# Engineering a nanobody against UPF0102 protein Rsph17025_0472

Target, UPF0102 protein Rsph17025_0472 from Cereibacter sphaeroides: MSGEVSHRAGFVAEEAVARIYERADRPVTARRWRGAAGEIDLIARDGAEVIFIEVKKSKSHAAAAARLSRRQMERIYGAASEFLAGEPLGQLTASRFDVALVDGMGRIEIIENAFAA

Starting nanobody, numbered sequentially along the chain: EVQLVESGGGLVQPGGSLTLSCAASGFTFSKSYFAWYRQAPGKKRELVAGITDDGTTAYADSVKGRFTISRDNAKNSVYLQMNSLRAEDTAVYYCAAKRSYGGIPSATTYWGQGTLVTVSS

Structure prediction before any mutation:
Amino acid sequence: MSGEVSHRAGFVAEEAVARIYERADRPVTARRWRGAAGEIDLIARDGAEVIFIEVKKSKSHAAAAARLSRRQMERIYGAASEFLAGEPLGQLTASRFDVALVDGMGRIEIIENAFAA
Amino acid sequence: EVQLVESGGGLVQPGGSLTLSCAASGFTFSKSYFAWYRQAPGKKRELVAGITDDGTTAYADSVKGRFTISRDNAKNSVYLQMNSLRAEDTAVYYCAAKRSYGGIPSATTYWGQGTLVTVSS
């Protein structure tokens, strides 16, 4: 059944990623934050900077990276803009987009500033 | 390629003034949001001032009334006029930019290399 992909596997991957950010003194302040444009997997903070985190999992890090698409990036940019509108500095808030790649063994690779182009 | 190049940093006495400049290239300047951030030794980077594409400004409380951010779209440049400088203003100052896509600012922040401002007698 195509709808049987486990939400539990997604939650486990996301929580493992969240712990990496927490251990690096980047508290995760939102999970699965939903805006009209889409959903953001994790949101962390590093001082004044907001970090939007997309968690991609597959059997390998290379396969997870291949699941990044232009359409996903556009959705995430829209959701991020919605989130920032609620911040005290609005769109002036410093922010970045990180991608956490999770392989079949649960090993995590973080690409910071993944969409800086 | 996005580039932000700060200049104008230096040594100044308390009560003095300094103007920082940020020359931007590699993206549409007039549709972008800009800010100055600073980082003192041992501290996390903090916002000093920001300016939107339409000229709306925001300031950290610690600099209100002393610092002024401005932009010149014809010169692709952002400025920070710093007056009544204090020892606590000593920091590396960074120019930051967020590009706009179809009227929506990108979440990605681009940073310059920084320019050092030292306020000391």
């Amino acid at each position: 059944m195509s709808g049987e992909v486990s939400h539990r596997a997604g939650f486990v991957a996301e929580e493992a990623v969240a712990r990496i950010y927490e251990r690096a003194d980047r508290p995760v302040t939102a999970r699965r934050w939903r805006g009209a444009a889409g959903e953001i997997d994790l949101i962390a903070r590093d001082g004044a900077e907001v970090i939007f985190i997309e968690v991609k999992k597959s059997k390998s890090h290379a396969a997870a990276a291949a699941r990044l698409s232009r359409r996903q990036m556009e959705r995430i940019y829209g959701a991020a803009s919605e989130f920032l509108a609620g911040e005290p500095l609005g769109q002036l808030t410093a922010s970045r987009f990180d991608v956490a790649l999770v392989d079949g063994m649960g090993r995590i690779e973080i690409i910071e500033n993944a969409f800086a182009a | 390629e996005v580039q932000l190049v700060e200049s104008g940093g230096g040594l100044v006495q308390p009560g003095g003034s300094l103007t920082l400049s940020c020359a931007a290239s590699g993206f549409t300047f007039s549709k972008s949001y800009f800010a100055w951030y600073r980082q003192a030794p041992g501290k996390k980077r903090e916002l000093v001032a920001g300016i939107t594409d339409d000229g709306t400004t925001a300031y950290a409380d610690s600099v209100k009334g002393r610092f002024t951010i401005s932009r010149d779209n014809a010169k692709n440049s952002v400025y920070l006029q710093m007056n009544s400088l204090r020892a606590e203003d000593t920091a590396v100052y960074y120019c930051a930019a967020k590009r706009s896509y179809g009227g929506i600012p990108s979440a990605t922040t681009y940073w310059g290399q920084g320019t050092l401002v030292t306020v000391s007698s």

Nothing here was measured; every structure and every effect on binding is a prediction.

## CDR2 and the CDR3 loop

Step 1. Variant A58L+Y110V, assessed against the target, showed essentially no change in predicted affinity. In the binder's CDR2, A58 had only grazed target loop residues L89 and L92, whereas the longer leucine rested against both. In CDR3, valine gave up the tyrosine's packing against target A116 and its hydrogen bond to the target A117 backbone. Gain and loss may have cancelled, or both may have been minor. The starting design remained the incumbent, the best design so far.

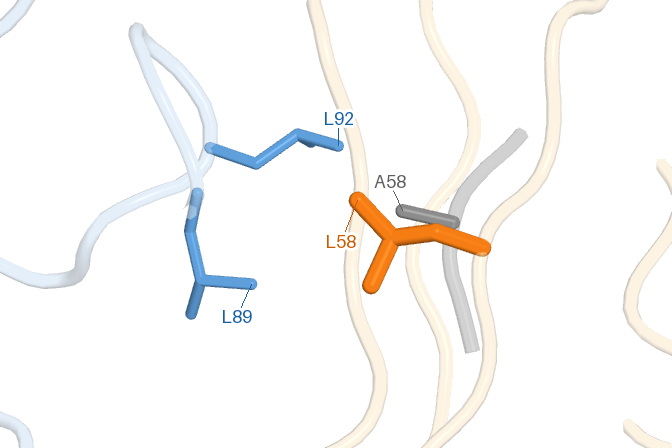
A58L beside target L89 and L92, with the old side chain gray, the new one orange and target residues blue. Each close-up shows one of several predicted models, with close polar atoms joined by dashes; the text counts only contacts that most of the models share.

Step 2. There was reason to expect that P105I+A107P made binding far stronger. Binder P105 had skimmed target S81 and Q91, while isoleucine settled against Q91. Binder A107 had touched target F52; proline instead met target helix residues Y77, A80 and L84 and strand residue F97, keeping the backbone hydrogen bond to target S95. Its compact ring plausibly suited this nonpolar patch while stiffening CDR3, although the step did not separate the two mutations. Both entered the incumbent.

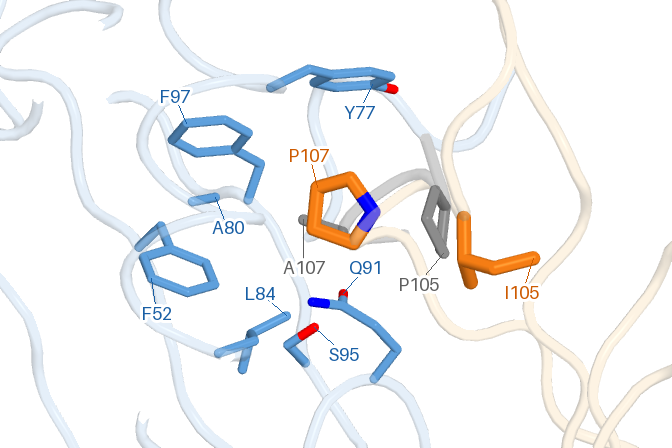
P105I+A107P among target F52, Y77, A80, L84, Q91, S95 and F97.

Step 3. In the model, P107F rendered the binder far less sticky toward the target. Phenylalanine kept target Y77, A80 and F97, lost L84 and reached F52, R96 and F115, while binder T108 lost its hydrogen bond to target Y77. Wider contact was no guarantee of a better fit: the large ring may have crowded the site, or the loop may have needed proline's rigidity. Proline stayed.

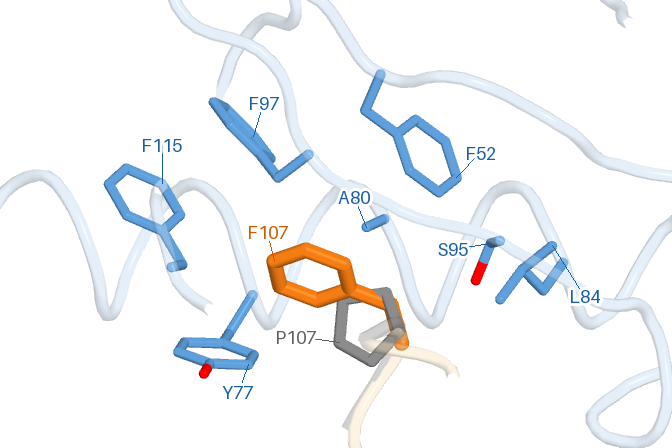
P107F among target F52, Y77, A80, L84, F97 and F115.

Step 4. Introducing I105L+P107F greatly lowered the binder's predicted affinity. Leucine only brushed target Q91, where isoleucine had packed. Phenylalanine lay against target F52 and the helix and gained a backbone hydrogen bond with target R96, but left F97. Since P107F alone had been very costly, leucine's share was uncertain. Neither mutation was kept.

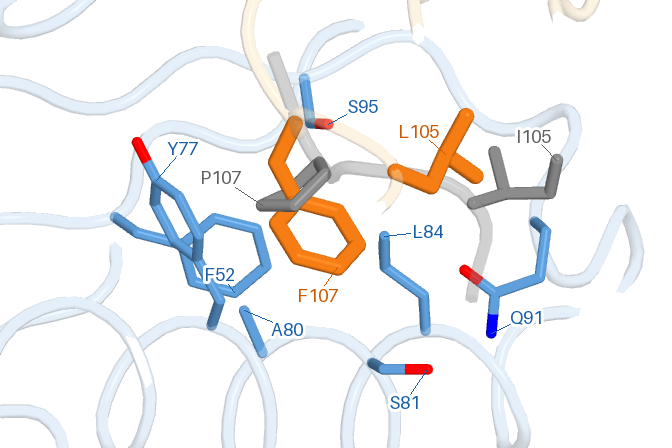
I105L+P107F with target F52, Y77, A80, S81, L84 and Q91.

Step 5. Had Y101W+S106L been adopted, the target would have been held about equally tightly, by prediction. Binder Y101 had hydrogen-bonded to target R70 and leaned on Y77, which binder S106 had lightly touched. Neither replacement found a lasting partner, suggesting that those contacts contributed little. The incumbent stood.

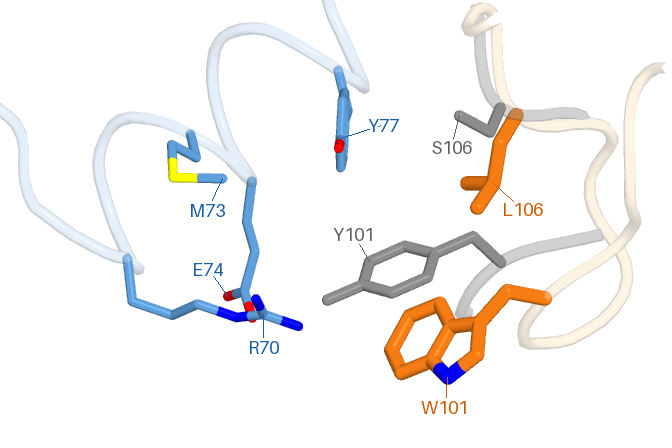
Y101W+S106L near target R70, M73, E74 and Y77.

## The target's leucine loop and aromatic patch

Step 6. According to the prediction, T52I+A58K made the binder no better or worse at holding the target. Isoleucine lay against target L92 as threonine had. Lysine reached further than alanine, packing against L92 and donating a hydrogen bond to the target P88 backbone. Such bonds compete with water, which may explain the lack of benefit. The pair was dropped.

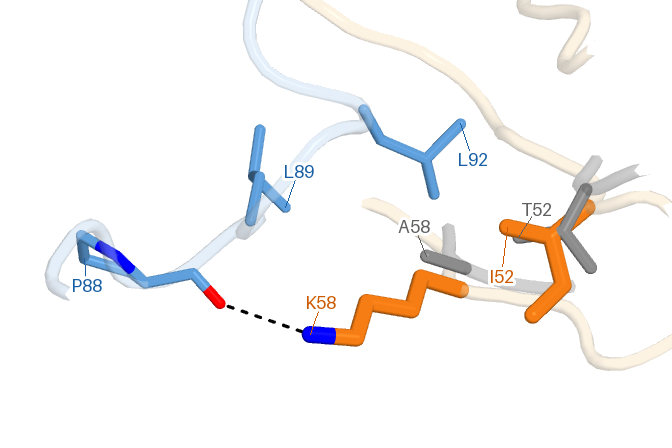
T52I+A58K beside target P88, L89 and L92.

Step 7. Variant A58K+T108I showed a slight gain in computed affinity. Lysine now lay along target L89 and L92. Binder T108 had hydrogen-bonded to target Y77 and touched A116; isoleucine traded that bond for packing against target Y77, F97 and F115, retaining A116. A nonpolar side chain suits such aromatic surroundings, making T108I the likelier contributor, though it was never tried alone. Both mutations were carried forward.

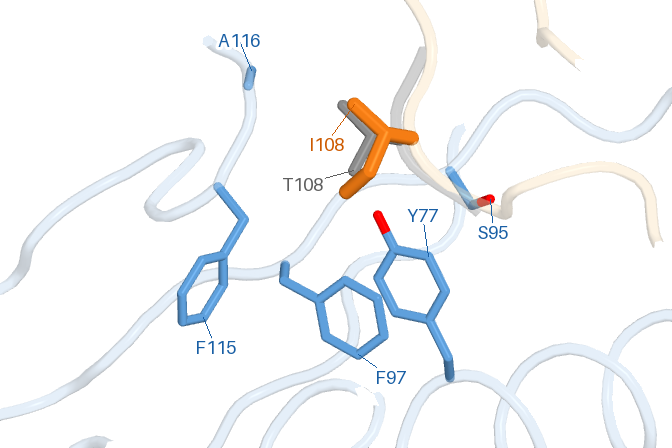
T108I among target Y77, S95, F97, F115 and A116.

Step 8. T109N was expected to make binding weaker. Like threonine, asparagine packed against target A94 and hydrogen-bonded with the backbone of S95, so the local contacts did not explain the loss. One possibility is that threonine, branched at its beta carbon, better supported the extended backbone that pairs with a strand. The incumbent kept T109.

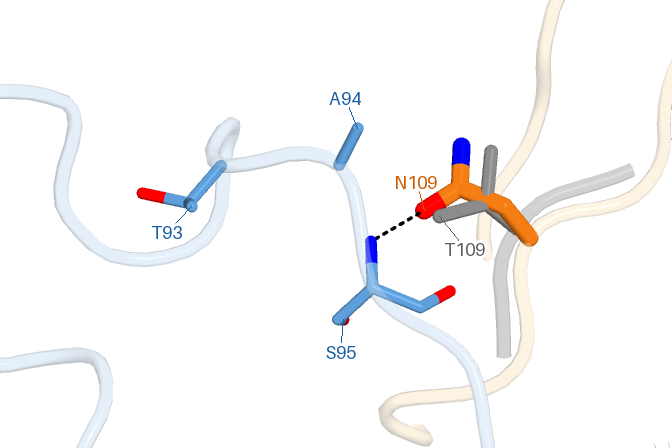
T109N alongside target T93, A94 and S95.

Step 9. As modelled, K58W+I104H rendered the binder less sticky toward the target. Lysine had spanned target L89 and L92, whereas the stiffer, bulkier tryptophan met only L89. Histidine, like the isoleucine before it, scarcely reached target S81. The lost L92 contact may have mattered, but either mutation could have been responsible, and both were discarded.

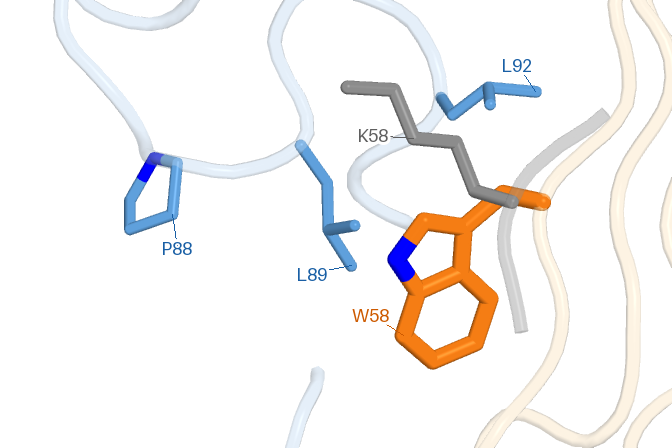
K58W beside target P88, L89 and L92.

Step 10. Introducing P107S into the binder lowered its predicted affinity. Serine preserved the backbone hydrogen bond to target S95 and the contact with F97, but lost target helix residues Y77 and A80. A small polar residue and a large aromatic one had now both fallen short, suggesting that proline's particular shape or rigidity mattered. The incumbent was unchanged.

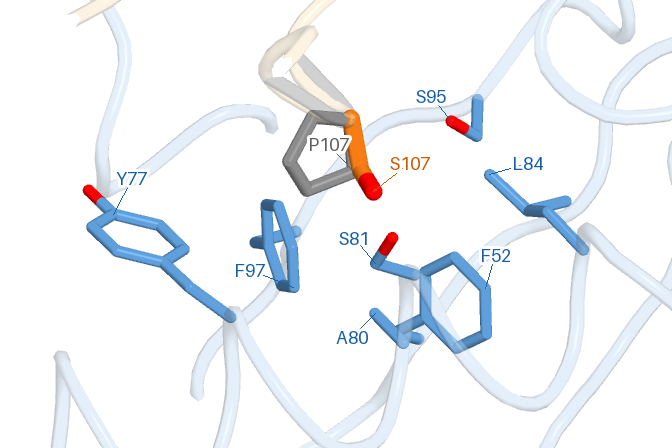
P107S among target Y77, A80, S81, L84, S95 and F97.

## The rim of the interface

Step 11. With R99P adopted, the target was predicted to be held slightly more tightly. Arginine had only grazed the target's terminal A117, and proline made no persistent contact, while binder Y101 lost its hold on target E74 and Y77. The contacts did not explain the gain; proline may have restrained CDR3 in a useful shape. R99P joined the incumbent.

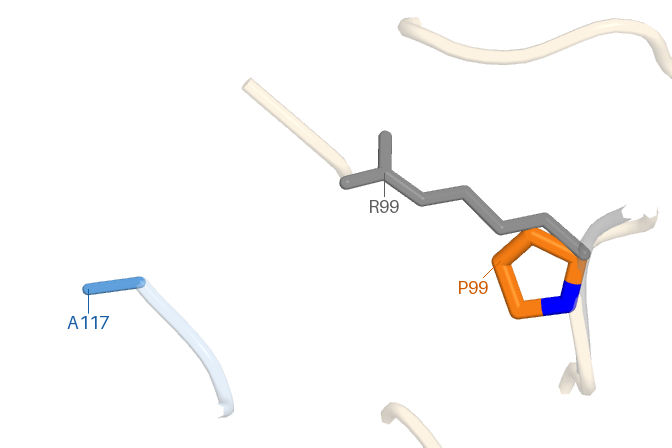
R99P near target A117.

Step 12. According to the prediction, K31T+Y101F made the binder slightly worse at holding the target. Neither position engaged the target steadily before or after. Elsewhere, binder I105 slipped from target Q91 and binder P107 from target F97, so the effect may have been indirect. The pair was set aside.

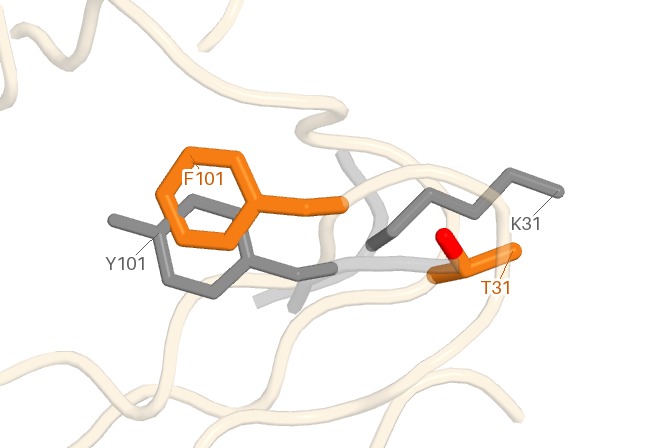
K31T+Y101F, with no target residue close enough to be drawn.

Step 13. Variant T56S showed no appreciable change in computed affinity. This CDR2 position had no stable target contact with either side chain, so removing a methyl group presumably mattered little, although binder Y37 lost its hydrogen bond to the target A94 backbone. The incumbent retained threonine.

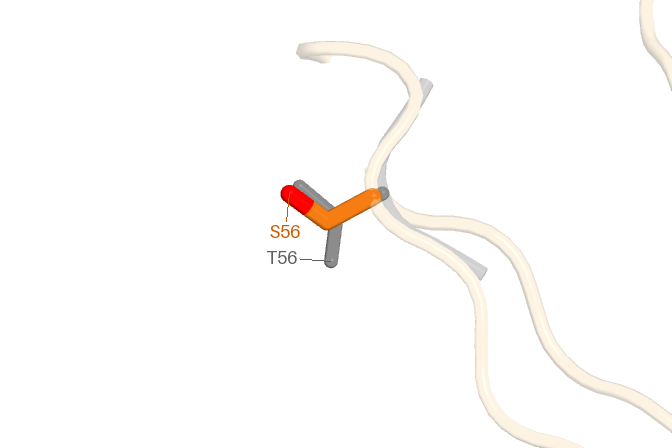
T56S, with no target residue near enough to appear.

## The flanks of CDR3 and the target backbone

Step 14. There was reason to expect that K98L+Y110V made binding far weaker. Binder K98 had donated hydrogen bonds to target S95 and to the backbone of Q91 and T93. Leucine, lacking a side-chain donor, merely rested against target L92. Valine again lost the tyrosine's contact with target A116. Because Y110V had been tolerated in step 1, albeit in another background, losing the lysine was the likelier cause. Neither mutation was retained.

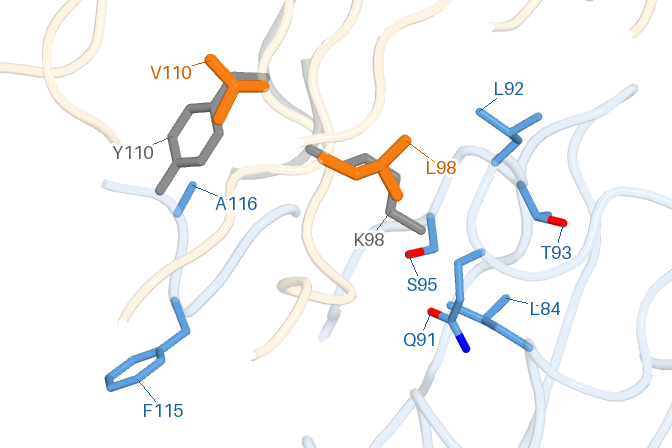
K98L+Y110V with target Q91, L92, T93, S95, F115 and A116.

Step 15. In the model, P107M+T109Y left the binder far less sticky toward the target. Methionine touched target S81 and F97 but abandoned Y77 and A80. Tyrosine kept target A94 and engaged L92, but lost threonine's hydrogen bonds to the target S95 backbone. Binder Y33 and Y37 also let go of target L92 and A94, respectively. Disturbed helix packing and strand pairing may both have contributed, and the incumbent stood.

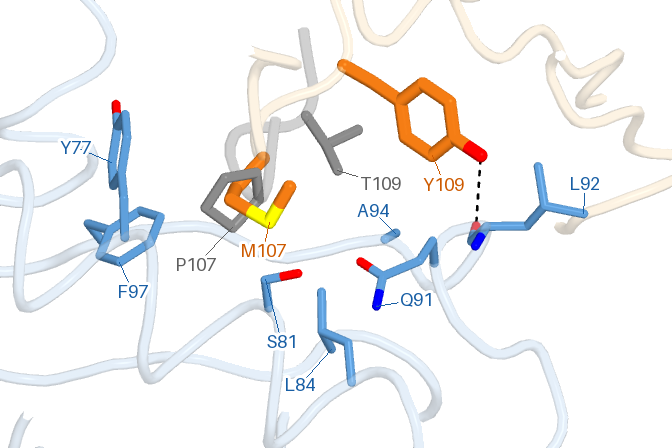
P107M+T109Y among target Y77, S81, L92, A94 and F97.

Step 16. Introducing F34M+K98V sharply lowered the binder's predicted affinity. Binder position 34 hardly reached target L92 with either side chain. Valine only brushed target Q91 and made none of the lysine's hydrogen bonds. Together with step 14, this pointed to K98 as a polar anchor, although it was never mutated alone. The pair was rejected.

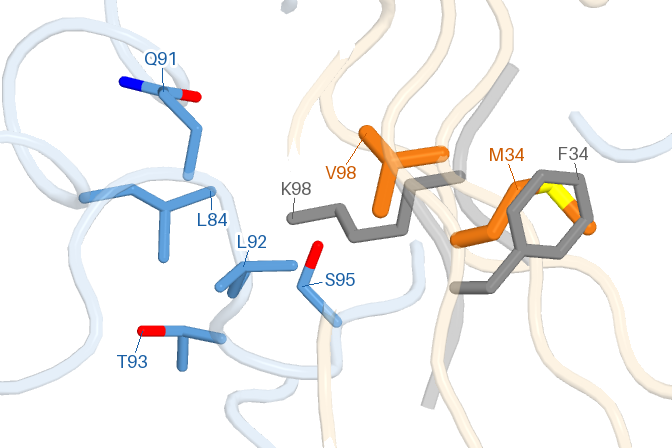
F34M+K98V near target L84, Q91, L92, T93 and S95.

## The whole interface

The best design was the incumbent from step 11, carrying A58K+R99P+P105I+A107P+T108I. It was predicted to bind far better than the start, and its interface was modelled with confidence.

Final sequence: EVQLVESGGGLVQPGGSLTLSCAASGFTFSKSYFAWYRQAPGKKRELVAGITDDGTTKYADSVKGRFTISRDNAKNSVYLQMNSLRAEDTAVYYCAAKPSYGGIISPITYWGQGTLVTVSS

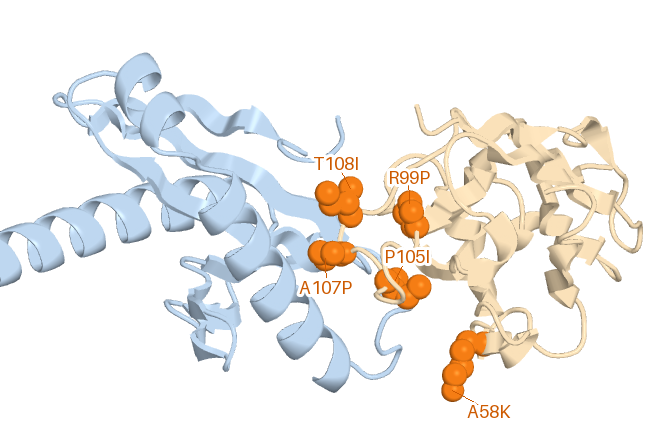
The final complex, with the target pale blue, the binder pale orange and the side chains that differ from the start as orange spheres.

The predictions favored a CDR3 that combined compact nonpolar packing with hydrogen bonds to the target backbone. Binder P107 and I108 covered the patch around target Y77 and F97, with binder I105 against target Q91. Lysine at binder position 98 bonded to target Q91, T93 and S95, while binder T109 paired with the target strand, and proline at binder position 99 helped slightly without steady contact. Around this center, binder Y33, L47, T52 and K58 covered the target's L89 and L92, binder Y37 and W111 met target A94, and binder K44 formed salt bridges with target D25 and D46, though the framework positions went untested.

Extra CDR2 contacts brought little predicted benefit. The changes to avoid were a bulky or polar replacement for binder P107, an aliphatic replacement for K98, and asparagine or tyrosine in place of T109. Above all, the predictions favored close-fitting nonpolar side chains on the target's aromatic patch, with the neighboring hydrogen bonds left intact.